The target was the divalent-cation tolerance protein CutA from Pleistophoridae, or possibly one domain of it.

Target sequence: MDFPIIIFTTFPNEKEADSILKTLLDKKLVACAQKTFQVESKYLWNGRVETDREVQTKMTTFHGYIPQIERVMSEMHSYDVYQFIVVKLDYVNEKYLKWMKEVIDSNKE

The site combined helix, strand and loop residues, chiefly the stretch from S74 to D80, the aromatics Y43 and W45, the acidic group E50, D52 and E54, and the loop residues P12 and N13. The binder was a nanobody (VHH), numbered sequentially along its chain.

Starting binder: QVQLVETGGGLVQPGGSLRLSCTASGFTFSDYSMTWYRQAPGKQRELVAVIKKDGIIRNYTDSVRGRFTISRDNTKNMVYLQMNSLKPEDTAVYYCNVPRPQSWGQGTQVTVSS

Folding the sequences together gives this model.
């Protein structure tokens, strides 16, 4: 059984985020996405705390699309190590879940 | 410590070609993906092309796809951008970039004008 998920990822700028989100939406791999522009990210890198400004995105889809989404990310994302964090959704209201299935199922033949 | 130096910019007529080069130092170049960006006057910096560390995966913004080719030489610590069929809209300062941790070169000017 496929189940609904949220995917969190970050991008170095809005243009890259828009390009990748457009590709994912055009391919019907995600039902929707939201951008938070801009976040300040702090992270450890080579023993130092680094700070970057990034775009955070939240993408709503189903678990079964993860392999195809990761292929797009690996090809298009400019980072070598990019965030790709999946949260399983315990509950999605019936009308929204039905809409999600309808949007994504248009991929099926 | 990371240093990126772009060269190869210049003035060219519409339809012409230019090849940009970026020399990288201060890090293990072969471990990092590299990116070209451009910034036209009064506009935000925009992504042009990405090349992954192995040189196989390459991607482009729609406006340059089919006209520009990104490449790299890991033995020389160099990234290249071959720009063909140049248009006035391609006029910008072009920057070489390490996406994470983010580092930028000083840029090289490309002007496409008759």

All structures and binding effects described here, however plausible, were computed rather than measured. Each mutant was made from, and compared with, the current lead, initially the starting binder.

V50F and N59R changed two CDR2 residues that lay against target S78 and M76, respectively. In summary, the pair was a predicted improvement and became the current lead. F50 spanned target M76, H77 and S78, while R59 stayed on M76 and binder R100 lost contact with target W45. The larger ring plausibly covered more surface, although neither mutation could be credited separately.

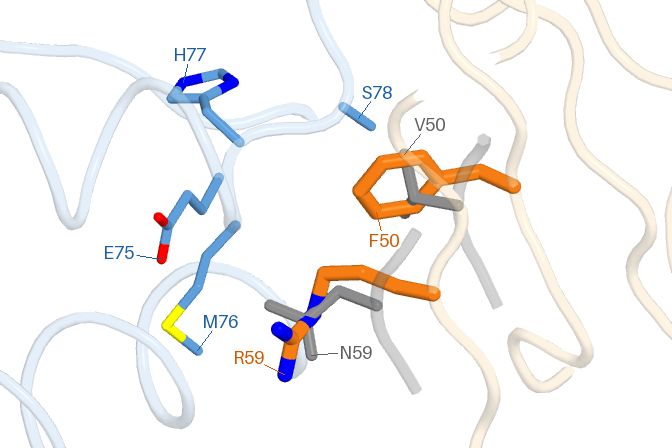
V50F and N59R beside target E75 to S78, with old side chains gray, new ones orange and target residues blue. Dashes in these pictures mark polar contacts in a single prediction; the description keeps to bonds found in a majority of the models.

F50R replaced that ring, and P99S replaced a CDR3 proline resting on target S78 and Y79. Together they likely gave a poorer binder than the current lead. No reliable pose emerged, so the contacts offered no explanation.

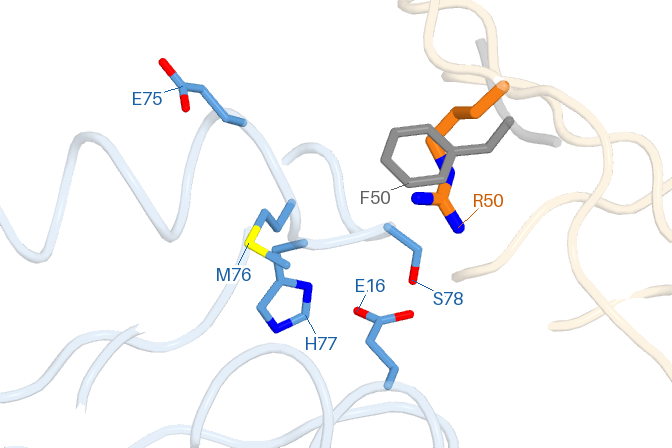
F50R near target E16, M76, H77 and S78.

Y32K, S33A and P99E came next. In CDR1, Y32 had hydrogen-bonded to target W45 and N46, and S33 to D80, while P99 lay on S78 and Y79. Against the target, this form was predicted to perform better and became the current lead. K32 only grazed target W45 and D80, A33 sat against Y79 and D80, and E99 met P12 and Y79, despite a nearby like charge on target D52. Binder K52 also gained contacts with target S74, Y79 and D80, so a closer fit there may have outweighed the lost hydrogen bonds.

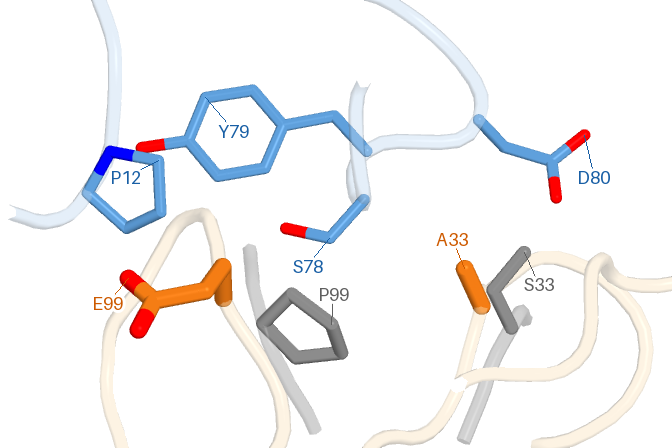
P99E and S33A with target P12, S78, Y79 and D80.

K32H, A33K and Q102R altered the lysine grazing target W45 and D80, the alanine against Y79 and D80, and a CDR3 glutamine whose backbone bonded to target D52. Carrying these, the binder was predicted to be far weaker. Its placement was uncertain; crowding by lysine at position 33 was one possible cause.

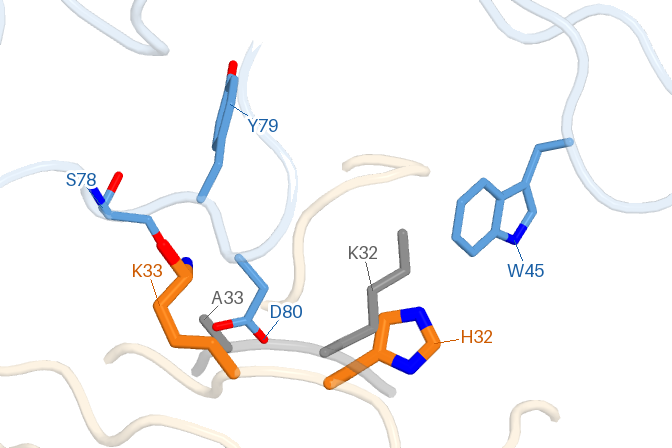
A33K and K32H near target W45, Y79 and D80.

R100I removed a CDR3 arginine that lay against target Y43 and Y79 and formed a salt bridge with E54. The computed result was a large setback, with no dependable pose. Isoleucine probably lacked both the reach and the charge to pair with E54.

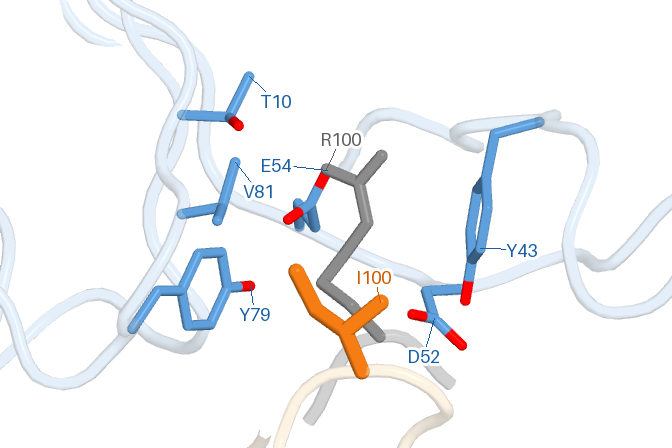
R100I laid onto the earlier design's pose, near target Y43, E54 and Y79.

F50Y added a hydroxyl to the ring covering target M76, H77 and S78. This was predicted to give a poorer binder. Y50 kept those contacts and added hydrogen bonds to the backbone of target E75 and M76. The new bonds may not have repaid the cost of stripping water from the hydroxyl.

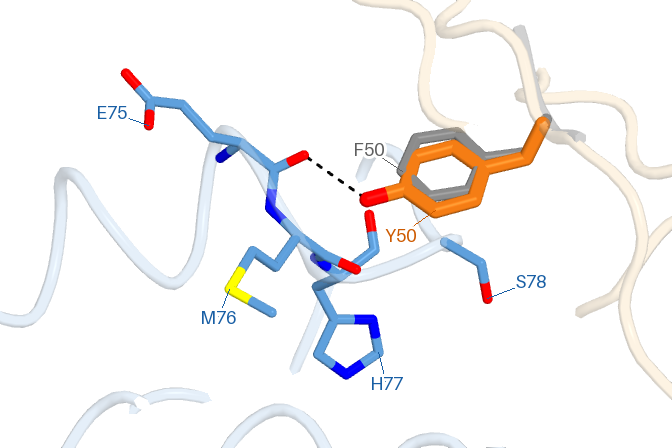
F50Y with target E75, M76, H77 and S78.

F50V and R59N restored the starting residues opposite the target's M76 to S78 segment. The predicted performance was far worse than that of the current lead. No convincing pose remained, suggesting that the interface relied on one or both larger side chains.

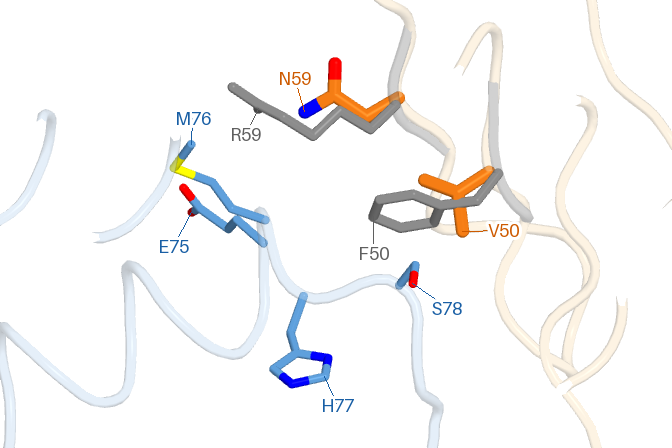
F50V and R59N laid onto the earlier design's pose, near target E75 to S78.

K53A shortened a CDR2 lysine that rested on target D80 and bonded to it through the backbone. Carrying it, the binder was predicted to be stronger and became the current lead. A53 kept only the backbone hydrogen bond. The lysine had formed no salt bridge, so its flexible chain may have cost more to immobilize than it contributed.

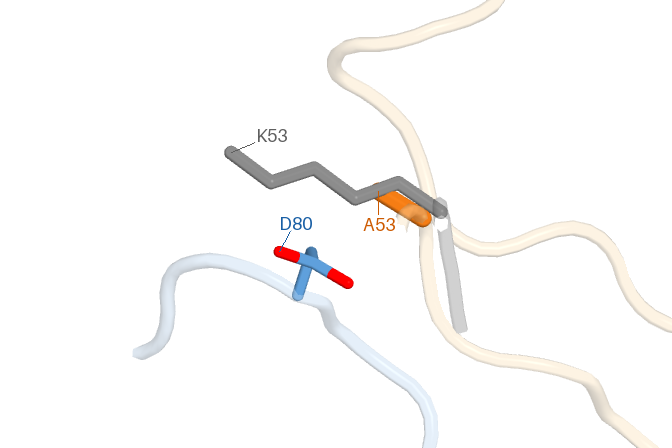
K53A beside target D80.

G26R and R59K changed a CDR1 glycine skimming target W45 and the arginine on M76. Overall, this was a predicted setback. R26 found no stable partner, and K59 still lay on target M76. Lost glycine flexibility or lysine's smaller head group could have been responsible.

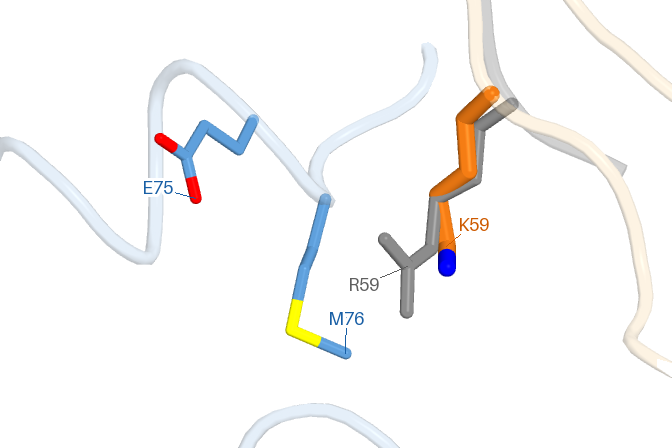
R59K near target E75 and M76.

F50Y and R59S changed two residues that both contacted target M76. The combination likely gave a far poorer binder, and no trustworthy pose was obtained. The loss exceeded that from F50Y alone in an earlier lead, hinting that position 59 benefited from a long side chain.

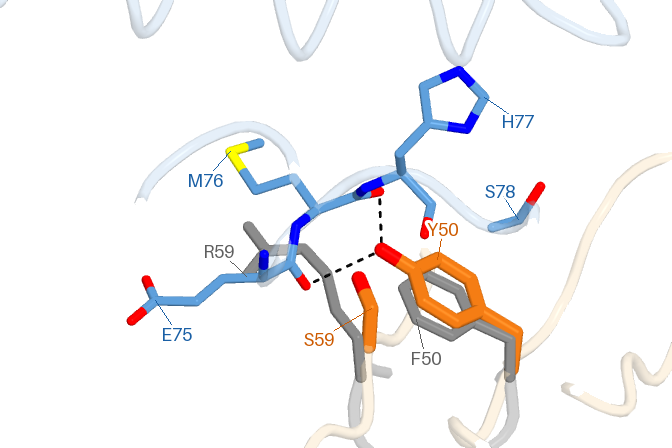
F50Y and R59S near target E75 to S78.

I57F, R59A and R100S replaced a CDR2 isoleucine brushing target S74 and E75, the arginine on M76 and the arginine paired with E54. This form was predicted to perform far worse and could not be placed reliably. Removal of the salt bridge was a plausible cause, though the mutations were not separated.

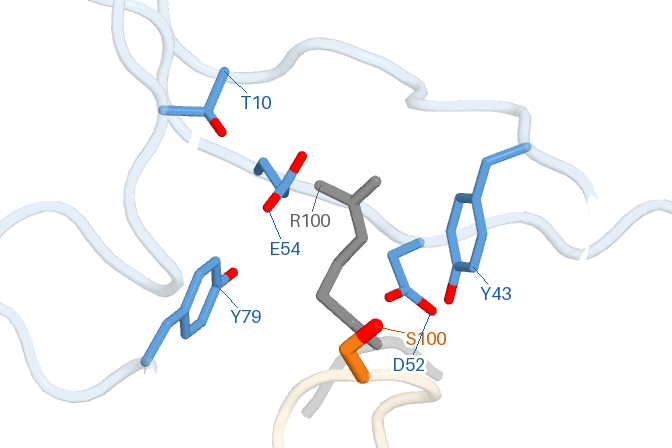
R100S laid onto the earlier design's pose, near target Y43, E54 and Y79.

Q102R alone replaced the glutamine whose backbone bonded to target D52. Carrying it, the binder was expected to be stronger and became the current lead. R102 kept that bond and added hydrogen bonds to the backbone of target P12 and R53, probably because arginine offered greater reach and several donors. The earlier loss with K32H, A33K and Q102R therefore more likely arose in CDR1.

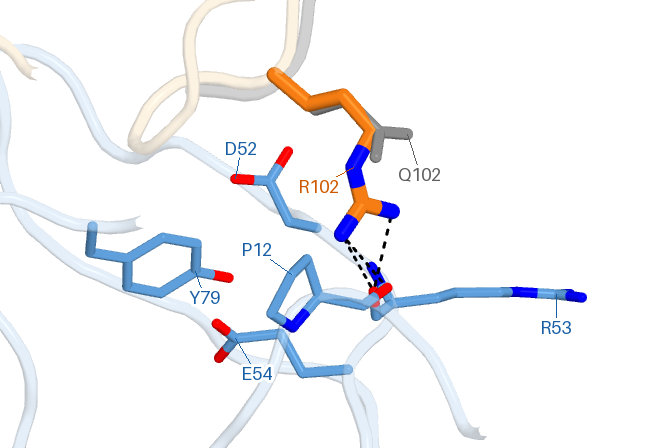
Q102R with target P12, D52 and R53.

F50I, R100A and R102K changed the ring on target M76 to S78, the partner of E54 and the arginine bonded to P12 and R53. The prediction was a large setback, without a credible pose. Three anchoring side chains had been altered at once, so their shares of the loss were unknown.

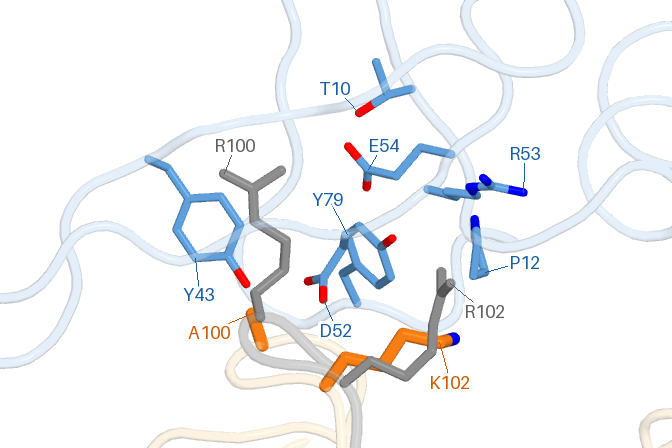
R100A and R102K laid onto the earlier design's pose, near target P12, R53, E54 and Y79.

T35V changed a CDR1 threonine at the edge of target S78. Predicted binding was on par with the current lead, which was retained. The similarly shaped valine made the same marginal contact, suggesting that the hydroxyl mattered little.

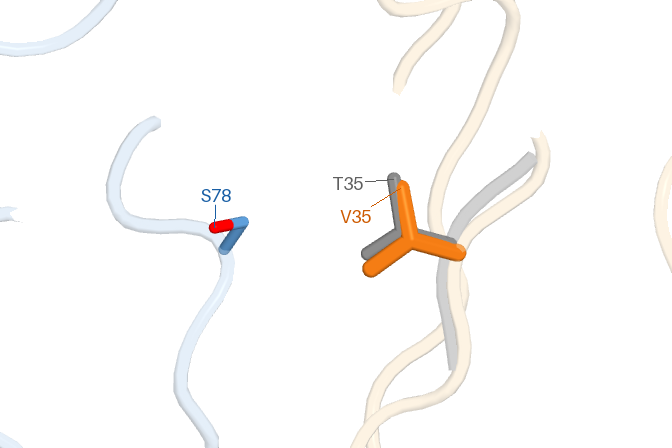
T35V beside target S78.

D31N, combined with T35V, changed a CDR1 aspartate that only skirted target D80. This form was also predicted to perform on a par with the current lead and was not kept. Both contacts remained faint, and D31 was probably too peripheral for its charge to matter.

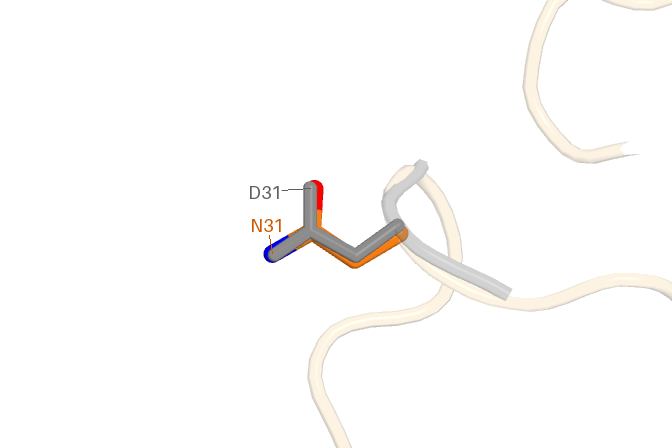
D31N, with no target residue close enough to be drawn.

R58K exchanged a CDR2 arginine that had no consistent target contact. Carrying it, the binder was predicted to be no different, and the current lead stood. K58 likewise stayed clear of the target, which probably explained the tolerance.

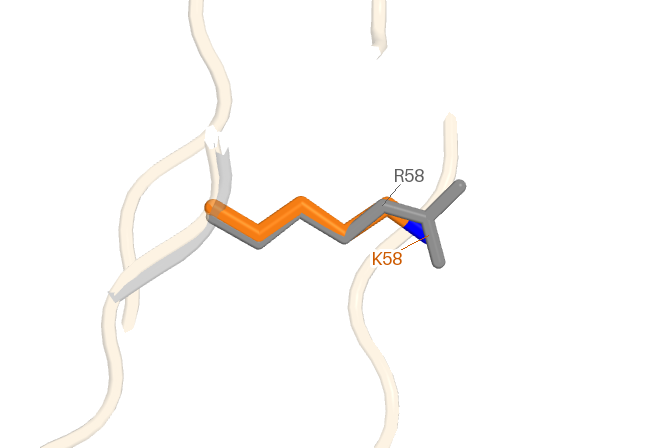
R58K, with no target residue near enough to be shown.

I57L, R100H and P101I replaced the isoleucine near target S74 and E75, the arginine paired with E54 and a CDR3 proline on W45 and E50. In sum, they were a large predicted setback. L57 met target E75, I101 kept the proline's contacts, and H100 lay among Y43, W45 and Y79, hydrogen-bonding to Y43 and V81. However, the salt bridge disappeared, as did the contacts of binder Y37 with target N13 and binder E99 with target P12. These losses apparently outweighed the gains here and elsewhere.

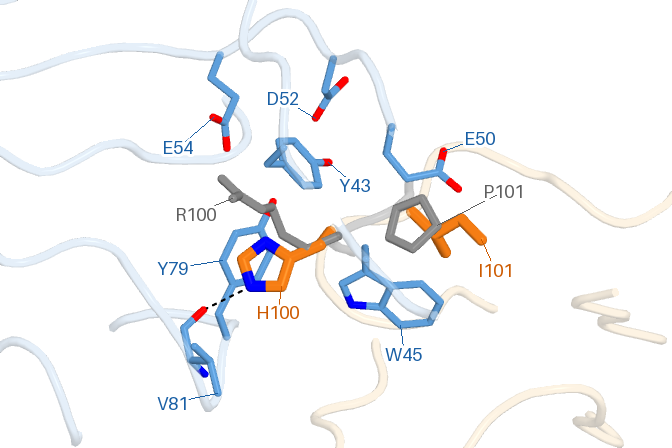
R100H and P101I with target Y43, W45, E50, E54 and Y79.

F50V alone shrank the side chain covering target M76, H77 and S78. It likely gave a poorer binder than the current lead. V50 reached only S78, and a new bond from binder R59 to the target M76 backbone did not compensate, supporting a role for the ring's breadth.

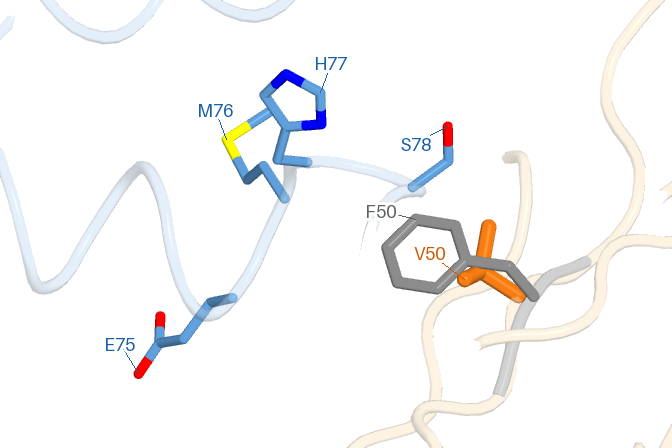
F50V with target M76, H77 and S78.

K32Y restored the starting tyrosine in place of the lysine grazing target W45 and D80. Against the target, this form was predicted to perform far worse. Y32 regained its hydrogen bond and contact with W45, but binder A33 lost touch with target Y79. The ring may have shifted CDR1 unfavorably, or lysine's charge may have suited this acidic site; the contacts did not fully explain the size of the loss.

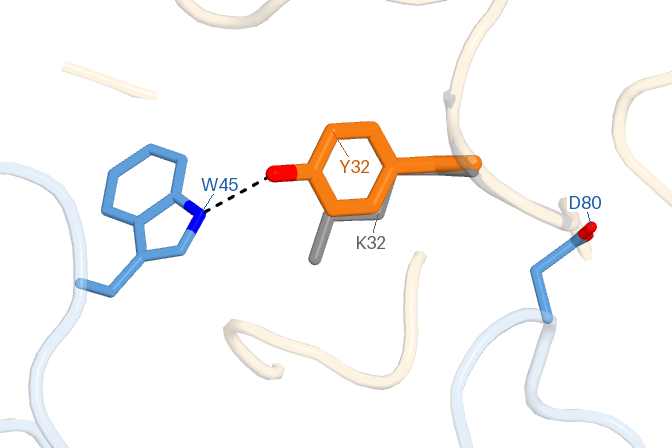
K32Y near target W45 and D80.

The best design carried Y32K, S33A, V50F, K53A, N59R, P99E and Q102R. It was predicted to bind far better than the starting nanobody, with moderate confidence in the modelled interface.

Final binder: QVQLVETGGGLVQPGGSLRLSCTASGFTFSDKAMTWYRQAPGKQRELVAFIKADGIIRRYTDSVRGRFTISRDNTKNMVYLQMNSLKPEDTAVYYCNVERPRSWGQGTQVTVSS

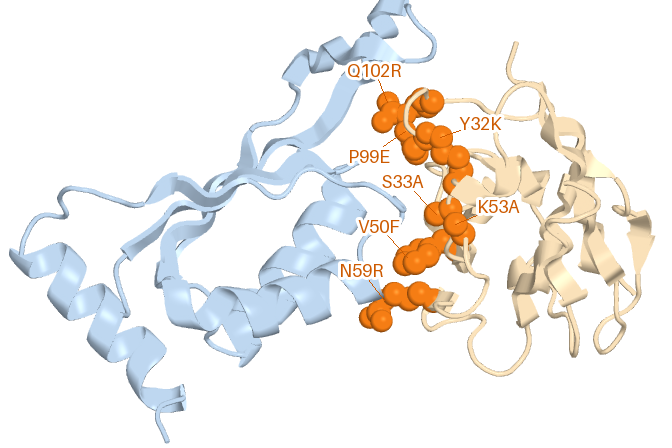
The final complex, with the target pale blue, the binder pale orange and side chains that differ from the start as orange spheres.

For this target, the predictions favored an interface carried by CDR2 and CDR3. The target's M76 to S78 segment was best served by phenylalanine at binder position 50, probably aided by arginine at 59. Its acidic strand favored arginine at 100, pairing with E54 beside Y43 and Y79, and arginine at 102, bonding to the P12 and R53 backbone. Near target D80, lysine at 32 and alanine at 53 were preferred, while A33 and E99 were supported only as part of a combination. Binder K52, Y37 and P101 supplied further contacts but were never tested singly, and conservative changes at 31, 35 and 58 made little difference.

The predictions argued against replacing R100, shortening R59, shrinking or hydroxylating F50, and placing tyrosine at 32. Added hydrogen bonds alone did not reliably signal a better design, since several mutants gained them and still lost predicted affinity.